# Designing a minibinder for a PPOX class oxidoreductase

The target is a bacterial TIGR03618 family F420-dependent PPOX class oxidoreductase.

Target sequence: MPEMTPDEIDALLREPQIAVLSTANAKGRPEGSPVWFHYDGTAFRVLVHRDSRKARNVRENPQVSVTIDTRSAPYRGIVFRGIARLSGPNPKFRRDLAHRYLGSETGERYLAATRAMDTEDALVTIDVKSSYSWDYSKGF

Starting binder sequence: MSKFDKLVKLLNVTSAEDGEILAFVLLQIYDDFLADDDDYEENMKKVKKRVKKVLKQNGLEQYYDEVIEILEQ

This is the structural model for those sequences.
């Protein structure tokens, strides 16, 4: 199956896509959930609640994957596999992410409505180790 | 009616957009601590604590019981 080029991947991920973050606990129980993200070409950044299922899974098992795909034709997508690390709150990134996904006006209202939880964030940084992609418009 | 729609209807006390933002946030809290884990009661304590924080911060603490009822449906 034809893959996307690096430029096509960058273009896809420049848009505020919804990614699925896949994590698993130490016993291998999986969880997949939709997340907002930023990707800089080598790493993903995602915010989660520090006491969430996602955060607990990452602490127990840092192996994760990130899936982004289109929900309509032309069908294309990518799966990244990587190693996740947790760190504390990042207010600038929280703001940047809210603006990316909601726009500046709605993003500020979201930030205001959730200010009490700002210090309860954990930043998940995912160092990409491998990826594979598909673009059905090239061979479909 | 979905949980989202019920929460919007309940919390739309200032504007429809504020109710939608709050409904989204409250559902994300619930999903973050989803009770299909081994310890539903412990996970719900985490949910309840954070729901109360968000509602209190937004002047909506009076809706706490109804919000929890909707989330647990």
């Amino acid at each position: 199956m034809p893959e996307m080029t690096p430029d096509e991947i960058d273009a896809l991920l420049r848009e505020p896509q919804i990614a699925v973050l896949s994590t698993a606990n130490a016993k291998g129980r999986p969880e997949g959930s939709p997340v907002w993200f930023h990707y800089d070409g080598t790493a993903f950044r995602v915010l989660v609640h520090r006491d969430s299922r996602k955060a607990r899974n990452v602490r127990e098992n840092p192996q994760v994957s990130v899936t982004i795909d289109t929900r309509s034709a032309p069908y294309r997508g990518i799966v990244f596999r990587g190693i996740a690390r947790l760190s504390g709150p990042n207010p600038k990134f929280r703001r940047d992410l809210a603006h990316r996904y909601l726009g500046s006006e709605t993003g500020e209202r979201y930030l205001a409505a959730t200010r009490a939880m700002d210090t309860e964030d954990a930043l998940v940084t995912i160092d990409v180790k491998s990826s594979y992609s598909w673009d059905y418009s090239k061979g479909f | 009616m979905s949980k989202f729609d019920k929460l919007v209807k309940l919390l739309n006390v200032t504007s429809a957009e504020d109710g939608e933002i709050l409904a989204f946030v409250l559902l994300q809290i619930y999903d973050d601590f989803l009770a299909d884990d081994d310890d539903y009661e412990e996970n719900m304590k985490k949910v309840k604590k954070r729901v109360k924080k968000v509602l209190k911060q937004n002047g909506l603490e009076q809706y706490y019981d109804e919000v929890i009822e909707i989330l647990e449906q």

Every structure and binding outcome here comes from prediction, and nothing has been measured.

## The binder's helices against target M117 and A113

Does I29K improve predicted binding over the starting design? No, it makes it far worse. I29, in the binder's second helix, rests against target M117. With lysine there, the binder cannot be placed on the target with any confidence. A likely reason is that a charged group is a poor neighbor for a greasy methionine. The starting design remains the template, meaning the best design so far, on which each new candidate is built.

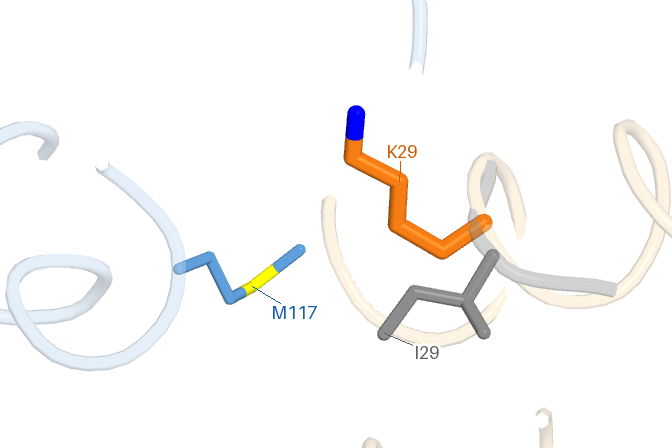
I29K beside target M117, with the old side chain in gray, the new one in orange and the target in blue. Dashes in these pictures mark polar contacts in a single prediction; a bond that most other predictions lack is treated as absent in the text.

What does N58D mean for predicted target engagement? Probably no change. N58, in the binder's third helix, hydrogen bonds to the backbone of target A113, whereas aspartate keeps no steady contact. Target Y110 also gains a hydrogen bond from binder Q28 and loses its packing with binder I21. The bond to A113 may be dispensable, or these shifts may offset its loss. The template keeps N58.

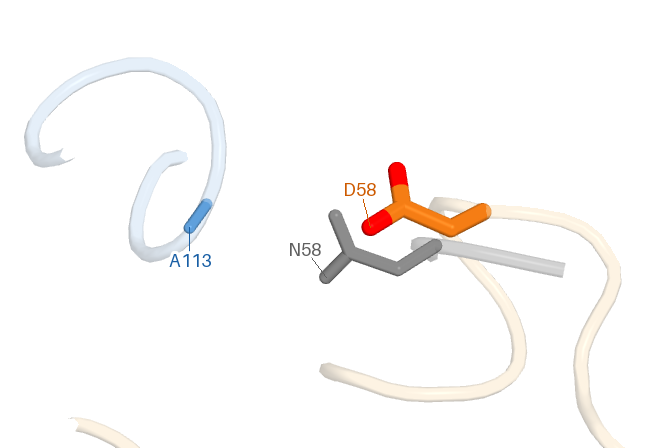
N58D and target A113.

Is R50Q predicted to be good or bad for binding? Good. In the third helix, R50 forms salt bridges with target D51 and E120, hydrogen bonds to H49 and lies against H49 and M117. Glutamine keeps the packing on H49 and hydrogen bonds to E120. Elsewhere, binder A35 meets target R53, and binder Q57 adds contacts with target A113 and R115. Giving up a long, charged side chain may let the binder settle more comfortably, even at the price of salt bridges. R50Q joins the template.

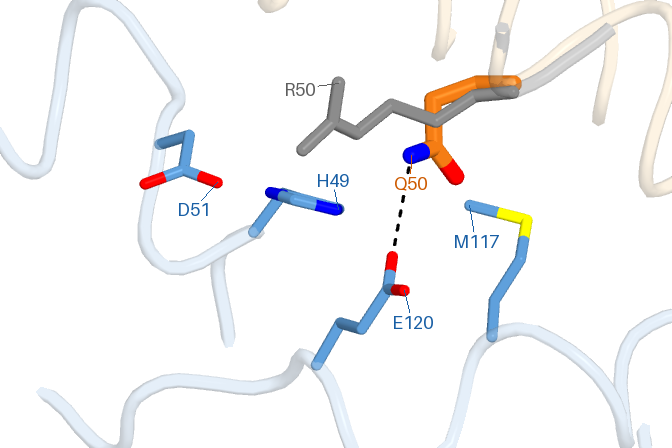
R50Q among target H49, D51, M117 and E120.

Would the I29L candidate be expected to bind more weakly than the template, or more strongly? More weakly, most likely. Leucine touches target M117 just as isoleucine does, so the contacts alone do not explain the decline. The two are the same size but branch at different carbons, which suggests that shape matters here as well as hydrophobicity.

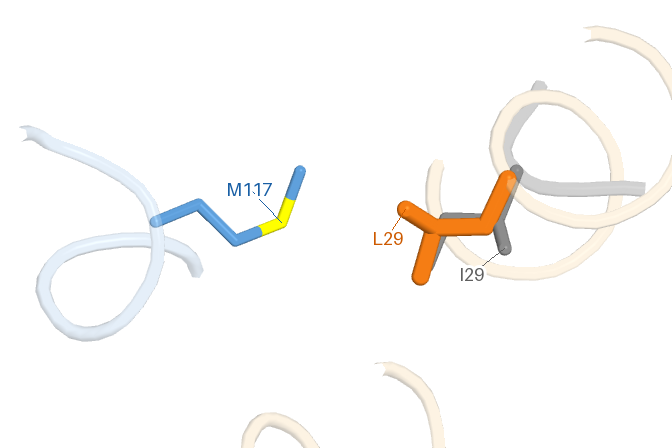
I29L next to target M117.

How would the modelled affinity compare if the binder differed from the template only by N58W? It would be lower. Tryptophan trades the hydrogen bond to the backbone of target A113 for packing against that residue, and neighboring binder Q57 loses its own bond to A113. Since aspartate is tolerated without the asparagine's bond, the bulk of the ring is the likelier problem.

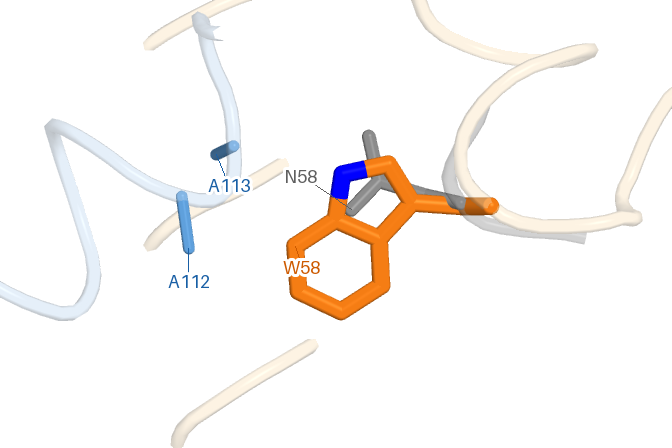
N58W with target A112 and A113.

If you tried I29F, what would you anticipate for binding? The prediction is a decline. Phenylalanine still lies against target M117, and no lost contact accounts for the result. A broad, flat ring may simply fit less well than isoleucine, which stays in the template.

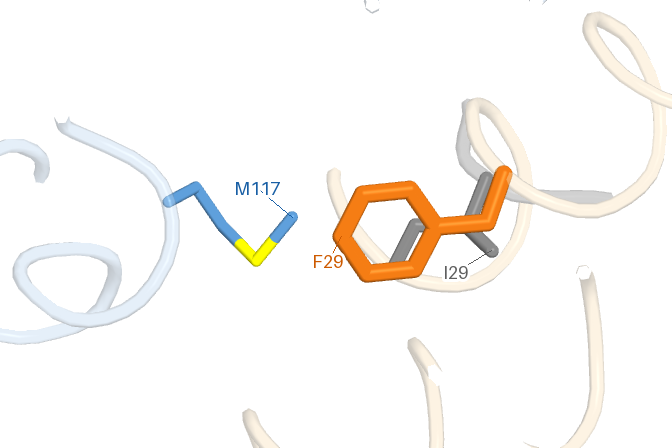
I29F next to target M117.

Does Q57H improve predicted binding to the target? Yes. Q57, in the third helix, hydrogen bonds to the backbone of target A112, A113, R115 and A116, and leans on R115 and A116. Histidine retains only the bond to A112 and the packing on A116, while binder N58 now nestles against target A113. A compact ring may cover the small alanine better and pay less for being held still than a flexible glutamine. Q57H is carried forward.

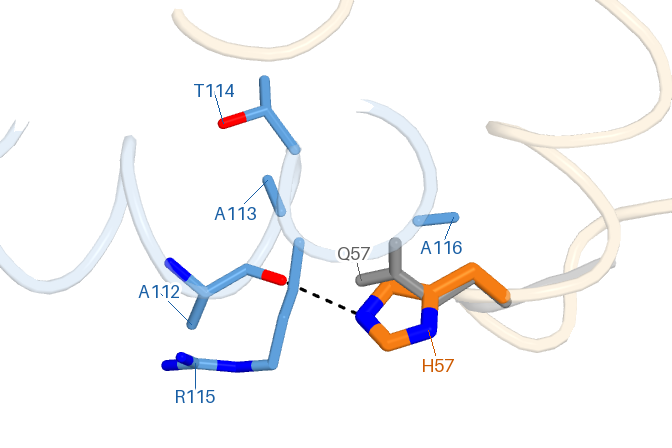
Q57H along the target stretch from A112 to A116.

## Target R109 and the far end of its helix

What is the predicted consequence of D18N+N58P for target engagement? Probably much weaker engagement. In the binder's second helix, D18N reduces a salt bridge with target R109 to a hydrogen bond. In the third, proline gives up both the hydrogen bond and the packing that N58 has with target A113, and binder H57 comes away from target A116. Proline lacks a backbone NH and may distort the helix, but this candidate alone cannot divide the blame.

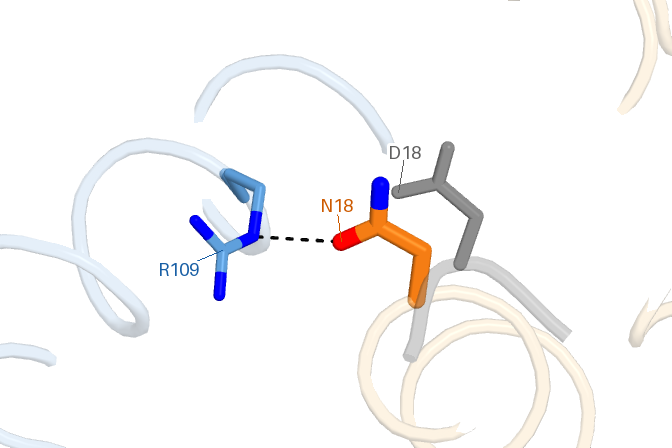
The D18N change and target R109.

Is E17S+V54I good or bad for modelled binding? Neither. Binder E17, in a loop, hydrogen bonds to target T106 and meets R109 through packing and a salt bridge. Serine offers only a hydrogen bond to R109. In the third helix, isoleucine sits against target M117 as V54 does, and binder H57 gains contact with target A113. Both changes may be harmless, or they may cancel. Neither is kept.

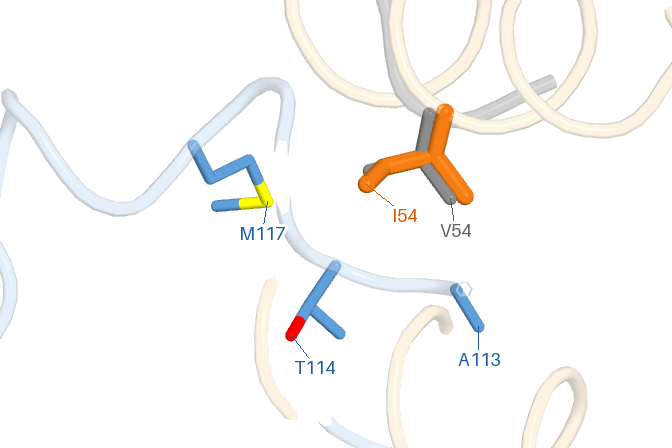
The V54I change near target A113, T114 and M117.

## The third helix facing target E120 and R56

Would the K53R candidate be predicted to bind more weakly or more strongly than the template? More weakly, most likely. Binder K53 lies against target A116 and forms a salt bridge with E120. Arginine preserves the salt bridge but replaces the packing with a hydrogen bond to the A116 backbone. Charge alone seems insufficient, and lysine's slimmer shape may suit the alanine surface better.

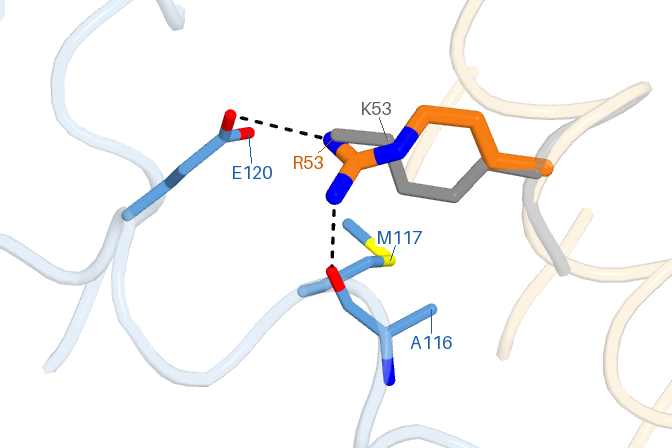
K53R with target A116, M117 and E120.

Imagine the template with only N43D added: how would its predicted affinity compare? It would be roughly unchanged. Binder N43, in the third helix, only grazes target R53. Aspartate forms a salt bridge with target R56, and the backbone of binder L34 gains a hydrogen bond to target R53. The new charge pair may earn little because water competes for both partners. N43D is left behind.

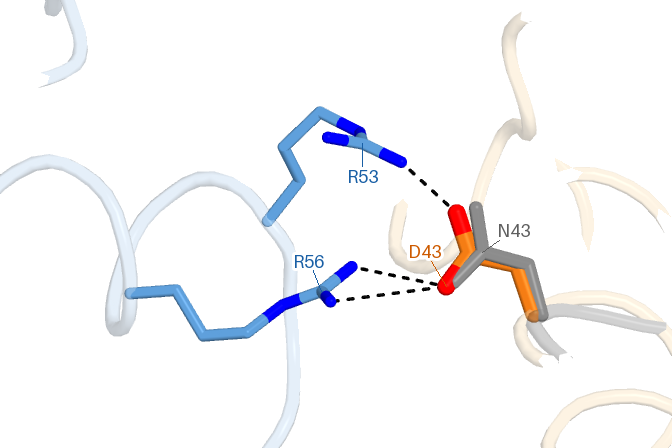
N43D near target R53 and R56.

What binding outcome would you anticipate from Q50L? Essentially no change is predicted. Leucine abandons the glutamine's contacts with target H49 and E120 and turns to M117, while binder K53 adds a hydrogen bond to the backbone of target A116. This position borders both polar and greasy surface, and an uncharged, medium-sized side chain seems able to use either. The template keeps Q50.

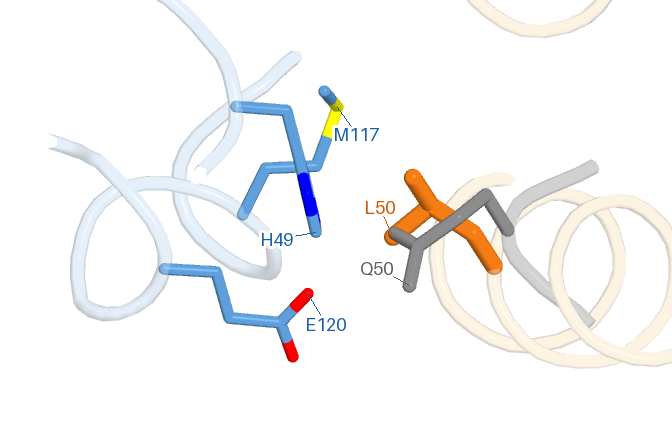
Q50L among target H49, M117 and E120.

## Contacts from target S52 across to E120

Does I21M improve the computed binding? No, it makes it worse. I21, in the binder's second helix, fits against target T106, R109 and Y110. Methionine touches only Y110, and binder E17 loses its hydrogen bond to target T106. The branched isoleucine probably fills this stretch of the target helix more fully than a thin, flexible chain can.

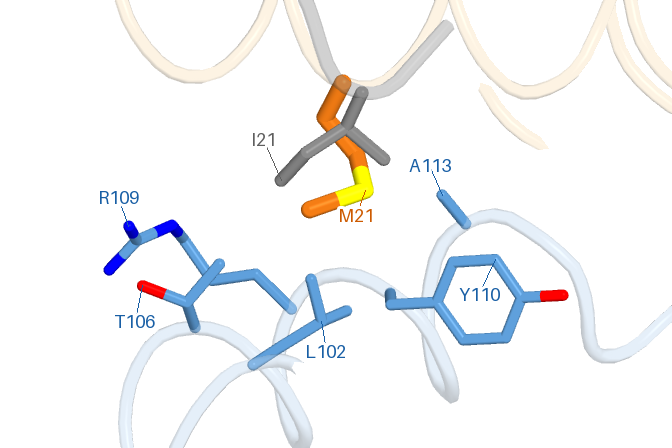
I21M near target T106, R109 and Y110.

What would you predict K53N does to target engagement? It probably makes it much weaker. The short, neutral asparagine loses the lysine's salt bridge with target E120 and scarcely reaches A116. Together with the smaller decline for arginine, this suggests that binder position 53 needs both a positive charge and a chain that lies well against A116.

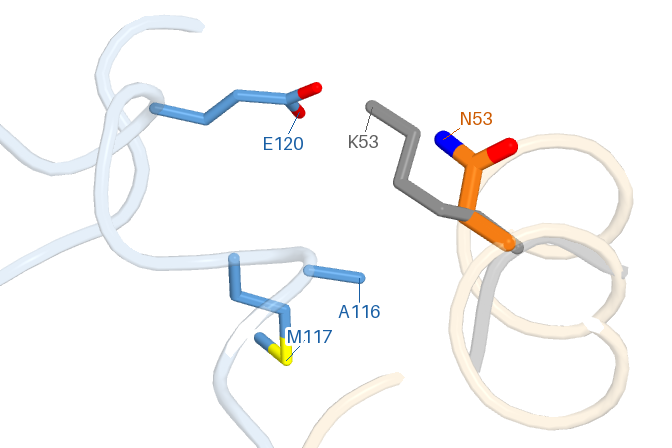
K53N with target A116, M117 and E120.

Is D32N expected to be good or bad for binding? Bad. D32, in the second helix, sits against target S52, forms a salt bridge with K54 and shares a backbone-to-backbone hydrogen bond with target R53. Asparagine keeps the backbone bond, but loses the S52 contact and meets K54 with only a hydrogen bond. Because the side chains are so alike in shape, the negative charge is probably what matters beside these basic target residues.

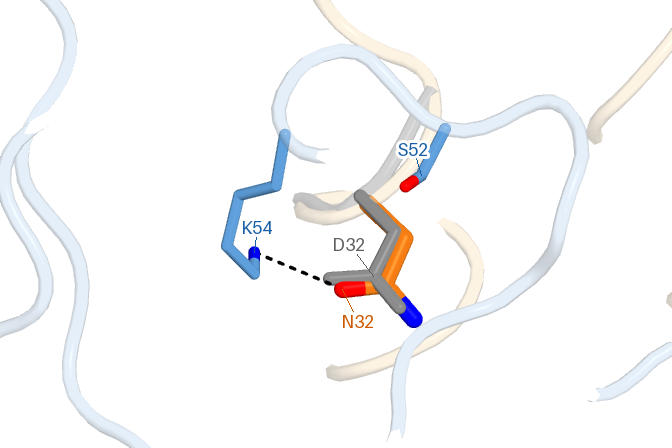
D32N beside target S52 and K54.

Would D18N on its own be expected to bind more weakly than the template, or more strongly? Probably neither, as the two come out about equal. The salt bridge with target R109 fades to a faint touch, and binder E17 lets go of target T106 and R109. In exchange, the backbone of binder A16 hydrogen bonds to R109, and binder H57 meets target A113. The large decline for D18N+N58P therefore points to the proline, alone or in combination. The template keeps D18.

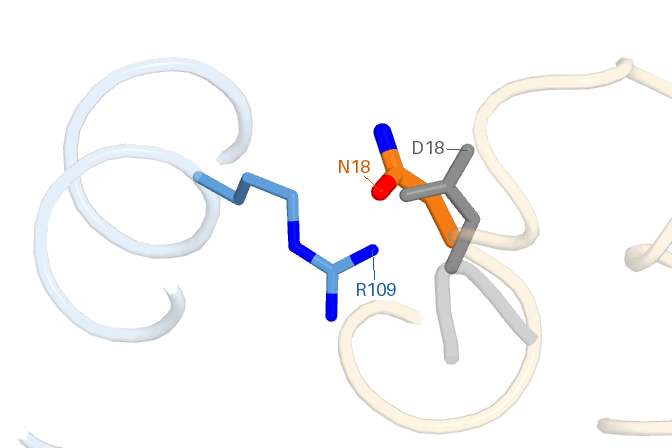
D18N and target R109.

How would the predicted affinity of a candidate carrying I21Y+F33R compare with the template's? It would be far lower. In the second helix, I21 normally rests on target T106, R109 and Y110, and F33 on target H49, D51 and S52. With both replaced, no reliable bound arrangement emerges. Tyrosine may be too bulky, and arginine may be a poor substitute for a flat ring even near an aspartate, but the two effects cannot be separated.

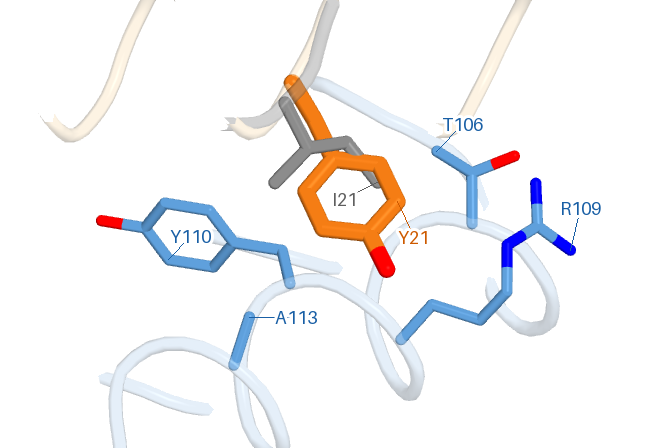
The I21Y change near target T106, R109, Y110 and A113.

If you tried L22Y+A35P, what would you anticipate for binding? The prediction is an improvement. L22, in the second helix, hardly reaches target A113, whereas tyrosine packs against it. In the loop after that helix, proline gives up the contact between A35 and target R53, while the backbone of binder L34 gains a hydrogen bond to that arginine. Binder E17 loses its contacts with target T106 and R109. The ring may fill spare room and the proline may stiffen the loop, but neither can be credited alone. Both changes enter the template.

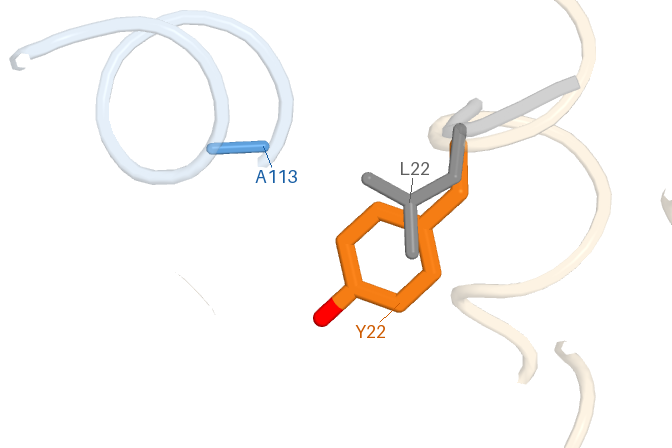
The L22Y change beside target A113.

## What this target wants from a binder

The best design overall carries L22Y+A35P+R50Q+Q57H. It is predicted to bind far better than the starting design, and its interface is modelled with confidence.

Final binder sequence: MSKFDKLVKLLNVTSAEDGEIYAFVLLQIYDDFLPDDDDYEENMKKVKKQVKKVLKHNGLEQYYDEVIEILEQ

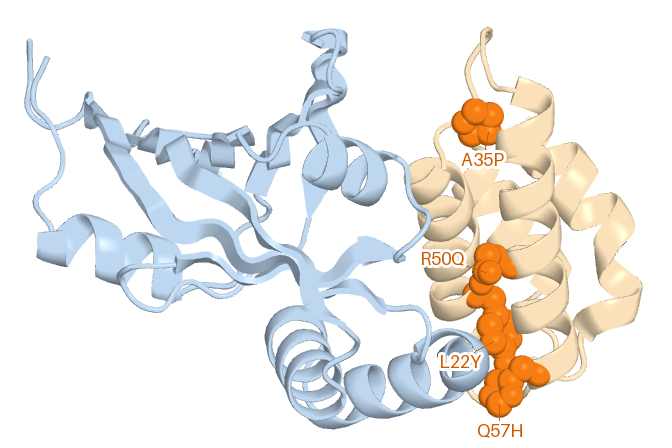
The whole final complex, with the target in pale blue, the binder in pale orange and side chains that differ from the start as orange spheres.

The predictions favor a closely fitted hydrophobic face on the binder's second helix, with isoleucine at position 21 against target R109 and Y110, and at position 29 against M117. Binder F24 on target W36 and Y110, V25 on Y110 and T114, and F33 on H49, D51 and S52 complete this face, though none is tested singly. Tyrosine at 22, against target A113, is favored together with proline at 35.

On the third helix, the predictions favor an uncharged glutamine or leucine at 50, a hydrophobic side chain at 54 against target M117, histidine at 57 against A112 and A116, and a small polar residue at 58 beside A113.

The charges that seem to count most are binder D32, paired with target K54, and binder K53, paired with target E120. Binder D36 and D38 also pair with target R29 in the final model, but are untested. Salt bridges to target R109 appear replaceable, and adding one to R56 brings no predicted gain.

The predictions argue against charge at binder position 29, neutral amides at 32 or 53, and tryptophan or probably proline at 58. They also discourage even mild-looking swaps of I21, I29 and K53, where the exact shape appears to matter.